The target was a DUF6932 family protein from Marinomonas, possibly a single domain of it: MSQKETFEPLYNGGFHVKTLGQIKSELVDAFPLSQTRLILFNKFSLFLDHLINKLHVKPDTIWIDGSYTTVKENPADIDILVVFDKDSANAMSQNNQKDLKQLIANKGFSSLYSCDVYWVSKGDQEMMSYWRGWYGFDRKDNAKGIIKLTMEEPV

The starting binder was a nanobody of 119 residues: QVQLAETGGGLVQPGGARTLSCAASESVDDFQISGWYRQAPGKPRELVAEIRRNGSAKYGDSLKGRFTISRDNAANTVNLQMNNLAPEDTALYYCNAVIFRDLSTYLYWGQGTQVTVSS

In silico complex, binder last:
Amino acid sequence: MSQKETFEPLYNGGFHVKTLGQIKSELVDAFPLSQTRLILFNKFSLFLDHLINKLHVKPDTIWIDGSYTTVKENPADIDILVVFDKDSANAMSQNNQKDLKQLIANKGFSSLYSCDVYWVSKGDQEMMSYWRGWYGFDRKDNAKGIIKLTMEEPV
Amino acid sequence: QVQLAETGGGLVQPGGARTLSCAASESVDDFQISGWYRQAPGKPRELVAEIRRNGSAKYGDSLKGRFTISRDNAANTVNLQMNNLAPEDTALYYCNAVIFRDLSTYLYWGQGTQVTVSS
Repeated sequence: MSQKETFEPLYNGGFHVKTLGQIKSELVDAFPLSQTRLILFNKFSLFLDHLINKLHVKPDTIWIDGSYTTVKENPADIDILVVFDKDSANAMSQNNQKDLKQLIANKGFSSLYSCDVYWVSKGDQEMMSYWRGWYGFDRKDNAKGIIKLTMEEPV
Repeated sequence: QVQLAETGGGLVQPGGARTLSCAASESVDDFQISGWYRQAPGKPRELVAEIRRNGSAKYGDSLKGRFTISRDNAANTVNLQMNNLAPEDTALYYCNAVIFRDLSTYLYWGQGTQVTVSS
């Protein structure tokens, strides 16, 4: 497999807390010639609505990374890490647990929502460290910023 | 309860090439991370290569350019192509996989396959 082209990150190393409105402004509106960024943002919003509003899952944290957070004009998807609280999810109704399991398992997330979603249980420090290393550096080991999504608007 | 079975090990001449395959009992499309590790006698286990579900790969520091990891969805394997092998590549090679299921992360290891590079 050939190496993919590396694009300059939009954000300096470390975490950058952003609302959906800030993500739209900085990653969609700032790219007026992009043919993919608005569509990806809308599909990502539908993914969040499905997870949070329809299934009532309260993720501990959501990270956004990949080429969507670089200068690439037309990224193909959005890379997402979702951290779940297993105990909270096990307290859900049986129907919602079943739907969540189908959402996690065996489902073209990249087809339906154009998101490449990775999942981590809350408290799994090894997997959190692994993904921090993957998302926090580009293919040339330069520091790369990671977006942490917040649903709260800035004051 | 995922089972991983490595094949392709054996004796190889210096400068030679070899492909290791890791056959899985479940779809490799469901693995969030797949990887190859190795352990030489008296040394700690070390990363050789990892591949995420989206095809992005990461390699151990001294292994870039000689080794390539890939997934073969049709054969349901995770493969490691090794080129320009040297005696220091002699080790027991393990594949592993990380699966998220039932809101938990599960890590599975294969039994390992021996690669021996002799002079």

Residues are numbered sequentially along each chain, not by an antibody scheme. All structures were computed, and each change in binding reflects how a prediction rated the variant's interface, not a measurement.

The site centered on a target strand bearing Tyr118 and Trp119 and a helix bearing Met127, Tyr130, Trp131 and Trp134. The nanobody's CDR1 lay against these aromatic residues, while CDR2 met both them and the target's acidic Asp79 and Asp116. CDR3 reached a hydrophobic patch formed by target Phe84, Ala89, Leu100 and Ile104, with Lys86 and Lys101 at its rim. Each design was compared with the parent sequence, the best one found up to that point.

The first design combined K58N and T105I. Binder Lys58, in CDR2, had rested on target Trp134, and Thr105, in CDR3, on target Met127. The pair was predicted to impair binding severely. The nanobody could not be placed reliably, so neither the new contacts nor the responsible mutation could be identified.

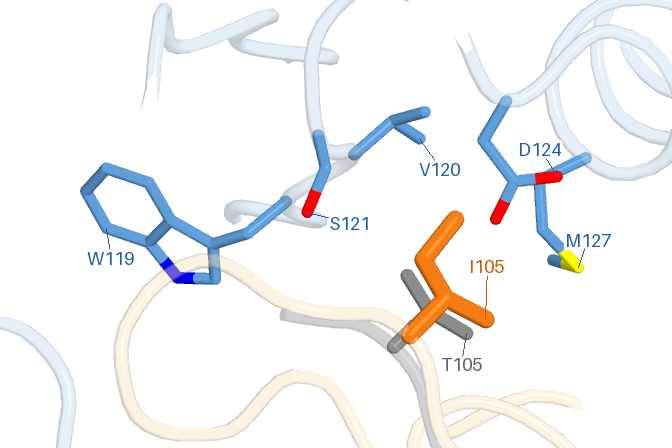
T105I overlaid on the parent pose near target Asp124 and Met127, with the old side chain gray, the new one orange and target residues blue. Throughout, dashed lines are the polar contacts of just the one model drawn; only those that persist from model to model count as bonds in the text.

F100L and D102E both altered CDR3. Binder Phe100 had nestled among target Phe84, Ile104, Trp119 and Val120, and Asp102 had formed a salt bridge with target Lys101. This design scored far below the parent sequence, again without a dependable binding geometry. Although both mutations were conservative, a lost ring or a lengthened acid may have spoiled a close fit.

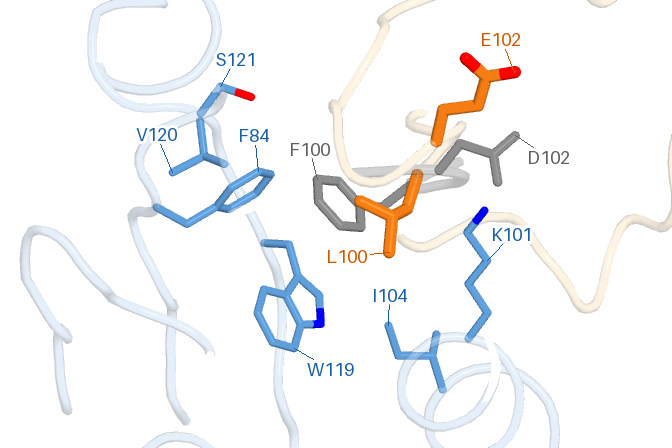
F100L and D102E with target Phe84, Lys101, Ile104 and Trp119.

Next came K58R with L103F. Binder Lys58 had touched target Trp134, while Leu103 had contacted target Ala89 and Leu100 and hydrogen-bonded through its backbone to Ser121. The combination was predicted to improve binding greatly and became the parent sequence. Arg58 added hydrogen bonds to the backbone of target Gly133 and Trp134. Phe103 kept the leucine's contacts and also reached target Phe84, Gln97 and Lys101, and binder Asp29 gained a salt bridge with target Lys107. A better-filled hydrophobic patch and the arginine's extra hydrogen bonding could each have contributed.

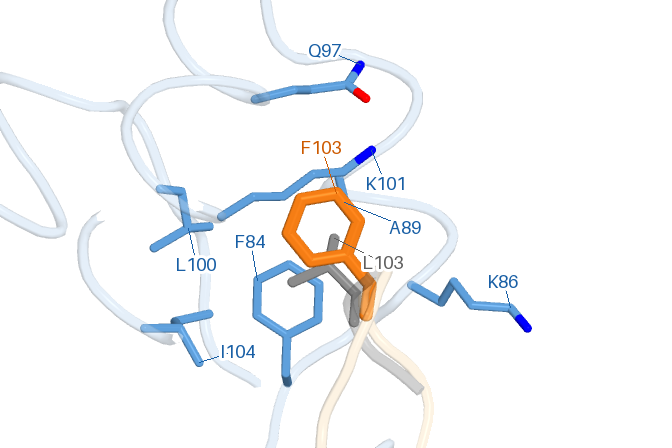
L103F with target Phe84, Ala89, Gln97, Leu100 and Lys101.

R52K changed a CDR2 arginine that lay against target Tyr118, Trp131 and Trp134. The mutation was predicted to be neutral and was not kept. Lys52 lost Trp131 but formed a salt bridge with target Asp79, suggesting that either long, positive side chain suited this aromatic and acidic spot.

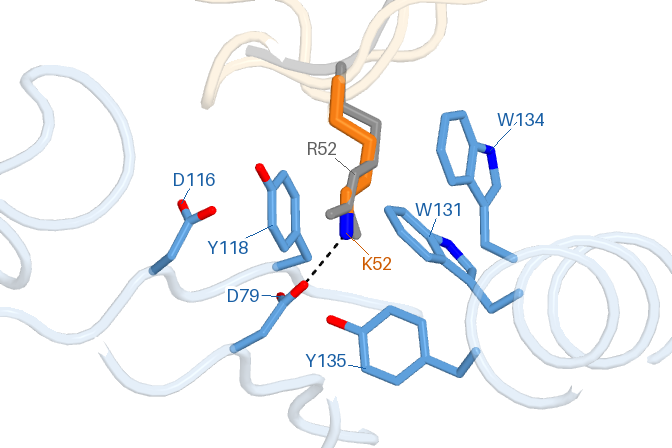
R52K with target Asp79, Tyr118, Trp131 and Trp134.

R53D was paired with F100W. Binder Arg53, in CDR2, had touched target Lys107 and Tyr118 and hydrogen-bonded to the Val117 backbone, while Phe100 sat beside target Phe84 and Trp119. The result was expected to be a weaker binder. Asp53 formed a salt bridge with Lys107, but binder Asp29 lost its own, and Asn54 lost a backbone hydrogen bond to target Tyr118. Trp100 no longer touched Phe84. The new ion pair may merely have replaced the old one, and the larger ring may have fitted less well.

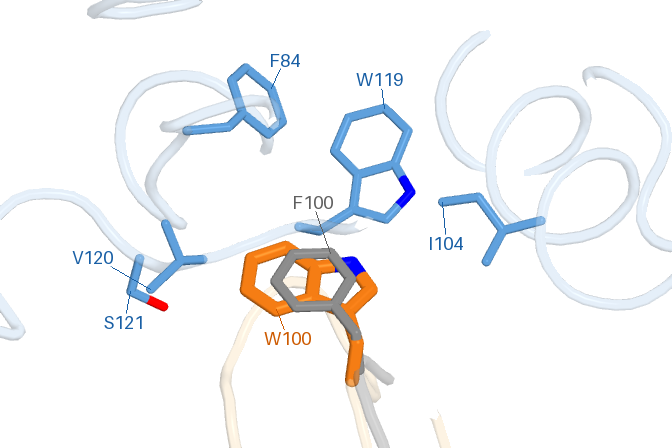
F100W with target Phe84, Ile104, Trp119 and Val120.

Q32Y replaced a CDR1 glutamine that lay along target Tyr118 and Trp119 and hydrogen-bonded to the Trp119 backbone. It was predicted to destabilize the complex. Tyr32 made the same contacts, but the nanobody shifted. Binder Arg52 and Arg53 gained salt bridges with target Asp116, while Arg52 left target Trp131 and Asn54 lost its backbone bond to Tyr118. The ring was probably accommodated at the expense of neighboring contacts.

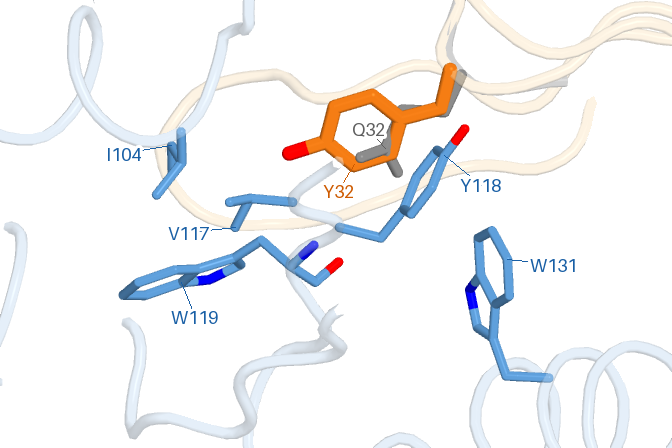
Q32Y with target Tyr118, Trp119 and Trp131.

T105P put proline in place of the CDR3 threonine that touched target Met127. This mutation was predicted to be strongly deleterious. Pro105 only grazed target Ser121, Asp124 and Met127. Proline restricts the backbone and has neither an amide hydrogen nor a hydroxyl, so it may have disturbed the loop as well as loosening this contact.

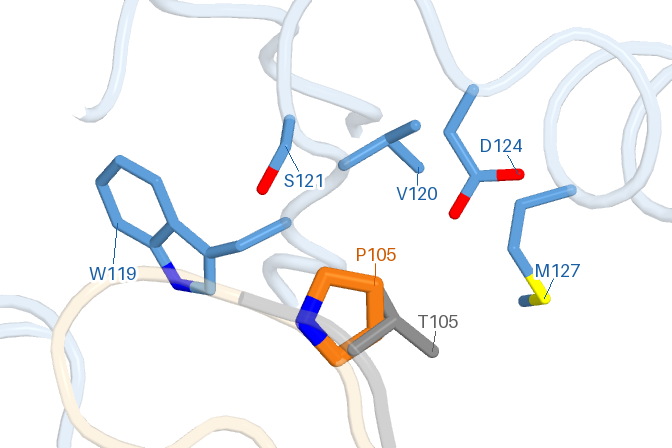
T105P with target Ser121, Asp124 and Met127.

Q32K returned to the glutamine beside target Tyr118 and Trp119. The design scored far below the parent sequence, and no trustworthy complex emerged. Like tyrosine, lysine reaches farther than glutamine, and it also brings a charge that may have been costly to bury against the strand.

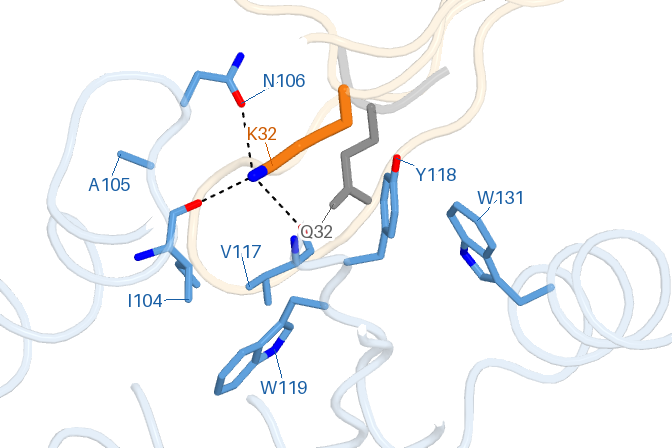
Q32K with target Val117, Tyr118, Trp119 and Trp131.

D102Y removed the CDR3 aspartate that paired with target Lys101. It was predicted to impair binding. Tyr102 found no consistent partner on the target, so the salt bridge had apparently been given up for nothing in return.

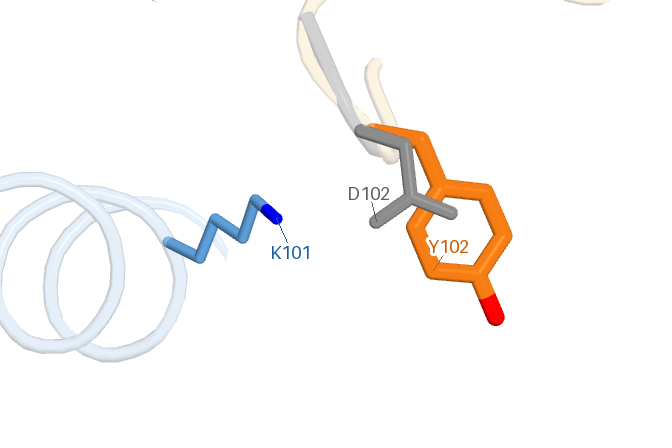
D102Y with target Lys101.

D29T and F100I followed. Binder Asp29, in CDR1, had formed a salt bridge with target Lys107, and Phe100 had contacted target Phe84, Ile104, Trp119 and Val120. Together the mutations were predicted to be deleterious. Thr29 made no lasting contact, and Ile100 retained only Ile104 and Trp119. Either the missing charge or the poorer filling of the patch could have been responsible.

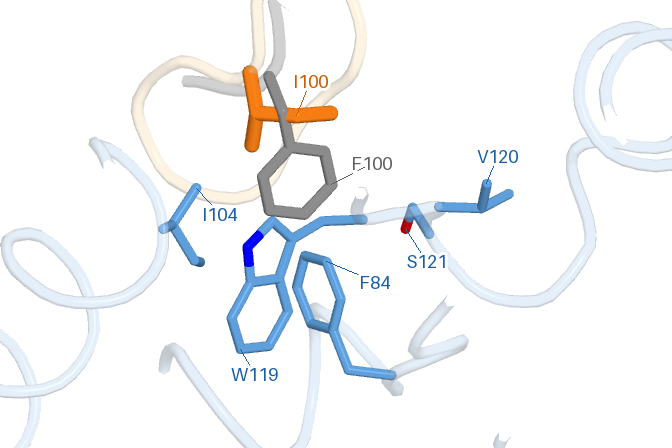
F100I with target Phe84, Ile104, Trp119 and Val120.

T105D introduced an acid where binder Thr105 had met target Met127. It was predicted to destabilize the complex markedly. The nanobody moved, with Asp105 now hydrogen-bonding to the backbone of target Trp119. Binder Gln32 lost its own bond to that backbone, and Ile33 left target Tyr130. A charge was probably a poor partner for methionine, and the new hydrogen bonding did not appear to compensate.

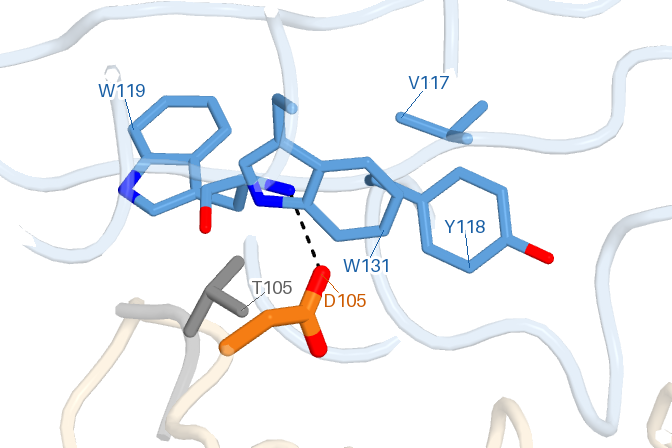
T105D, with the parent overlaid on the variant's pose, near target Tyr118, Trp119 and Trp131.

I33V trimmed a methyl group from the CDR1 residue lying against target Tyr130 and Trp131. The design was expected to be a stronger binder and became the parent sequence. Val33 kept both contacts, and neighboring Gln32 now reached Trp131 too. The smaller side chain may have let the loop settle closer to the helix.

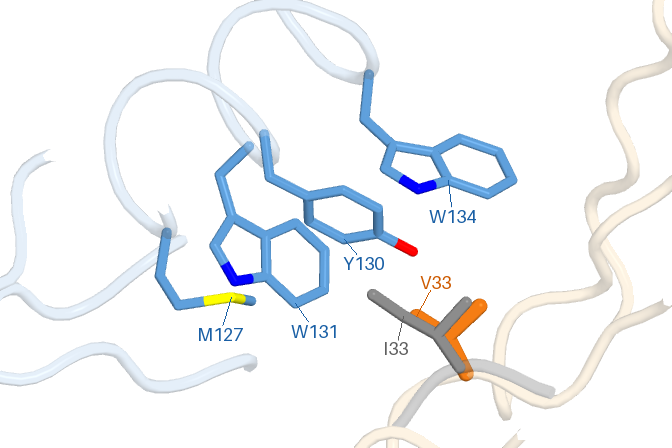
I33V with target Tyr130, Trp131 and Trp134.

F100L was then combined with T105Y. Binder Phe100 had occupied the patch around target Phe84 and Trp119, and Thr105 had touched target Met127. A large loss of binding was predicted. With no reliable placement of the nanobody, the cause remained open, although both mutations affected positions already changed in poorly scoring designs.

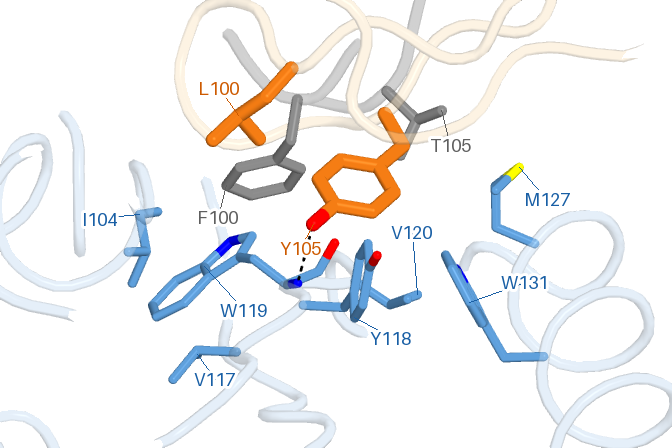
F100L and T105Y with target Ile104, Trp119, Val120 and Met127.

R52K reappeared alongside N54Y in CDR2. In this parent, Arg52 paired with target Asp79 amid Tyr118, Trp131 and Trp134, and Asn54 hydrogen-bonded to target Asp116 and Tyr118. The design scored above the parent sequence and replaced it. Lys52 preserved the arginine's contacts. Tyr54 spread across target Lys107, Ser110, Asp116 and Tyr118 while keeping the backbone bond to Tyr118, and binder Arg53 switched to the backbone of target Ile104 and Ala105. The earlier neutrality of R52K pointed toward the tyrosine as the source of the gain, but that comparison had used a different parent.

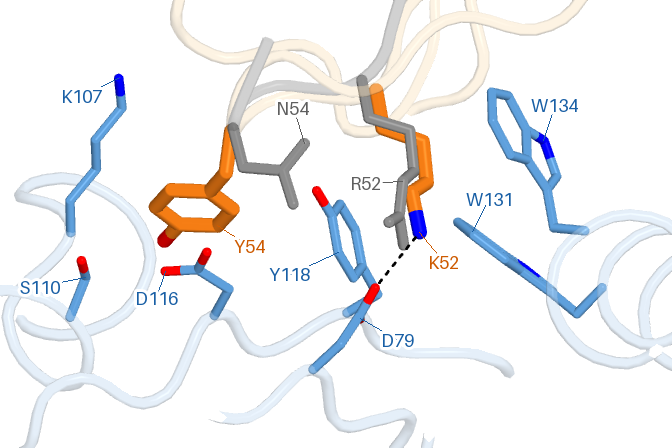
R52K and N54Y with target Asp79, Lys107, Ser110, Asp116 and Tyr118.

Y54R and F103V exchanged two aromatic residues. Binder Tyr54 had covered the surface around target Asp116 and Tyr118, and Phe103 had spanned target Phe84, Ala89, Gln97, Leu100 and Lys101. The pair was predicted to weaken binding sharply. Arg54 touched Asp116 and hydrogen-bonded to target Ser110 but lost the backbone bond to Tyr118. Val103 retained only Phe84 and its backbone bond to target Ser121. Valine was probably too short for the patch, though the two effects could not be separated.

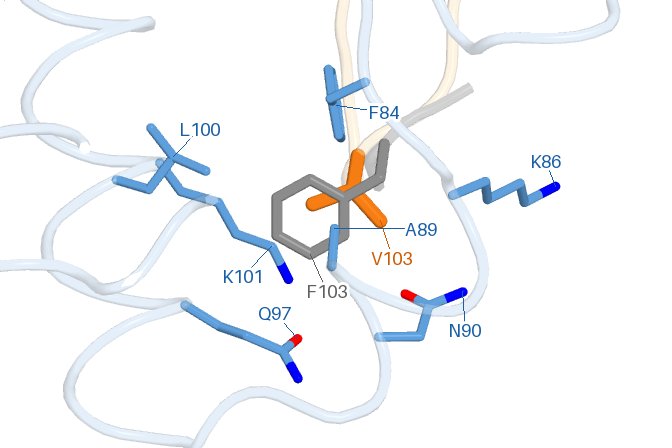
F103V with target Phe84, Ala89, Gln97, Leu100 and Lys101.

R53S and Y54G shortened adjacent CDR2 residues. Binder Arg53 had bonded to the backbone of target Ile104 and Ala105, close to the like charge of Lys107, and Tyr54 had lain over target Asp116 and Tyr118. Binding was predicted to be essentially unchanged, and the parent sequence was retained. Ser53 hydrogen-bonded to Tyr118, and Gly54 kept the backbone bond to it. Relief of charge repulsion may have offset the lost contacts; in any case, the tyrosine ring appeared dispensable in this combination.

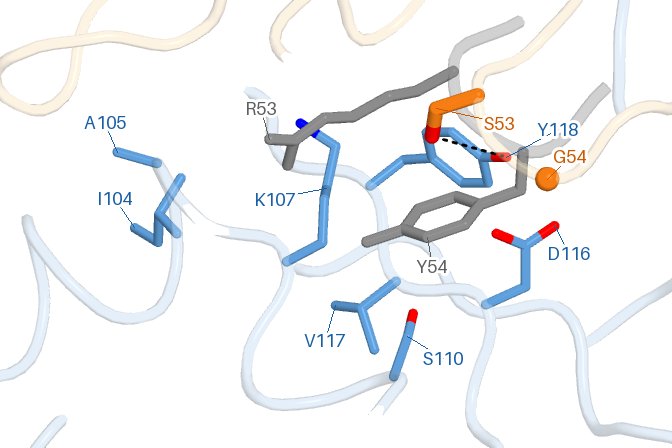
R53S and Y54G with target Ile104, Ala105, Lys107, Asp116 and Tyr118.

S56T added a methyl group to a CDR2 serine that only brushed target Trp134 and Arg139. It scored about level with the parent sequence and was not adopted. Thr56 merely skimmed Trp134, consistent with a peripheral position.

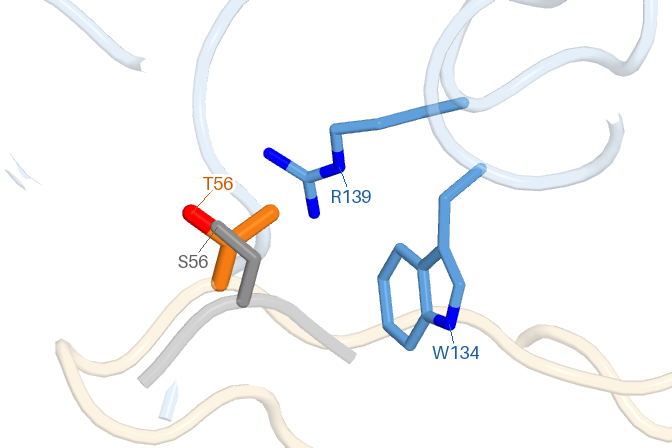
S56T with target Trp134 and Arg139.

The best design overall carried I33V, R52K, N54Y, K58R and L103F. It scored far above the starting nanobody, and its interface was predicted with confidence. Its sequence was: QVQLAETGGGLVQPGGARTLSCAASESVDDFQVSGWYRQAPGKPRELVAEIKRYGSARYGDSLKGRFTISRDNAANTVNLQMNNLAPEDTALYYCNAVIFRDFSTYLYWGQGTQVTVSS

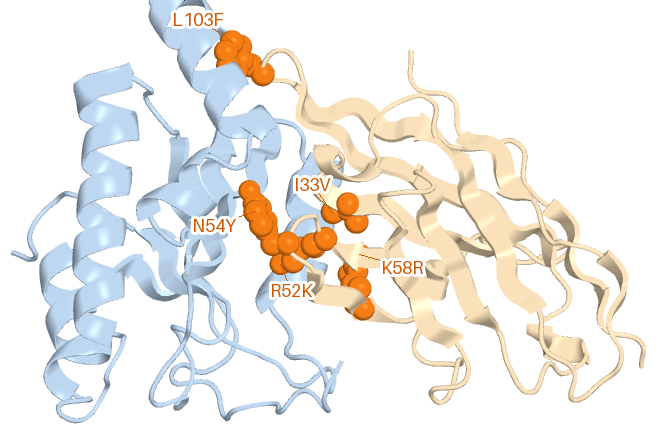
The final complex, with the target pale blue, the binder pale orange and side chains that differ from the start as orange spheres.

Against this target, the predictions favored a CDR3 that filled the hydrophobic patch around target Phe84 with phenylalanines at binder positions 100 and 103, although neither position was varied alone. They also favored Asp102 opposite target Lys101 and a small, uncharged Thr105 against target Met127. In CDR1, they preferred Gln32 along the Trp119 strand and a compact valine at position 33 against target Tyr130 and Trp131.

In CDR2, the favored designs had lysine or arginine at position 52 near target Asp79, arginine at position 58 over target Trp134, and a backbone hydrogen bond from position 54 to target Tyr118. The side chains at 53, 54 and 56 appeared more forgiving. The changes to avoid, by these predictions, were tyrosine or lysine at 32, tyrosine at 102, and proline or aspartate at 105. Every design that replaced Phe100 or put a larger side chain at 105 also scored below its parent, as did the one with valine at 103, though always with a second mutation present.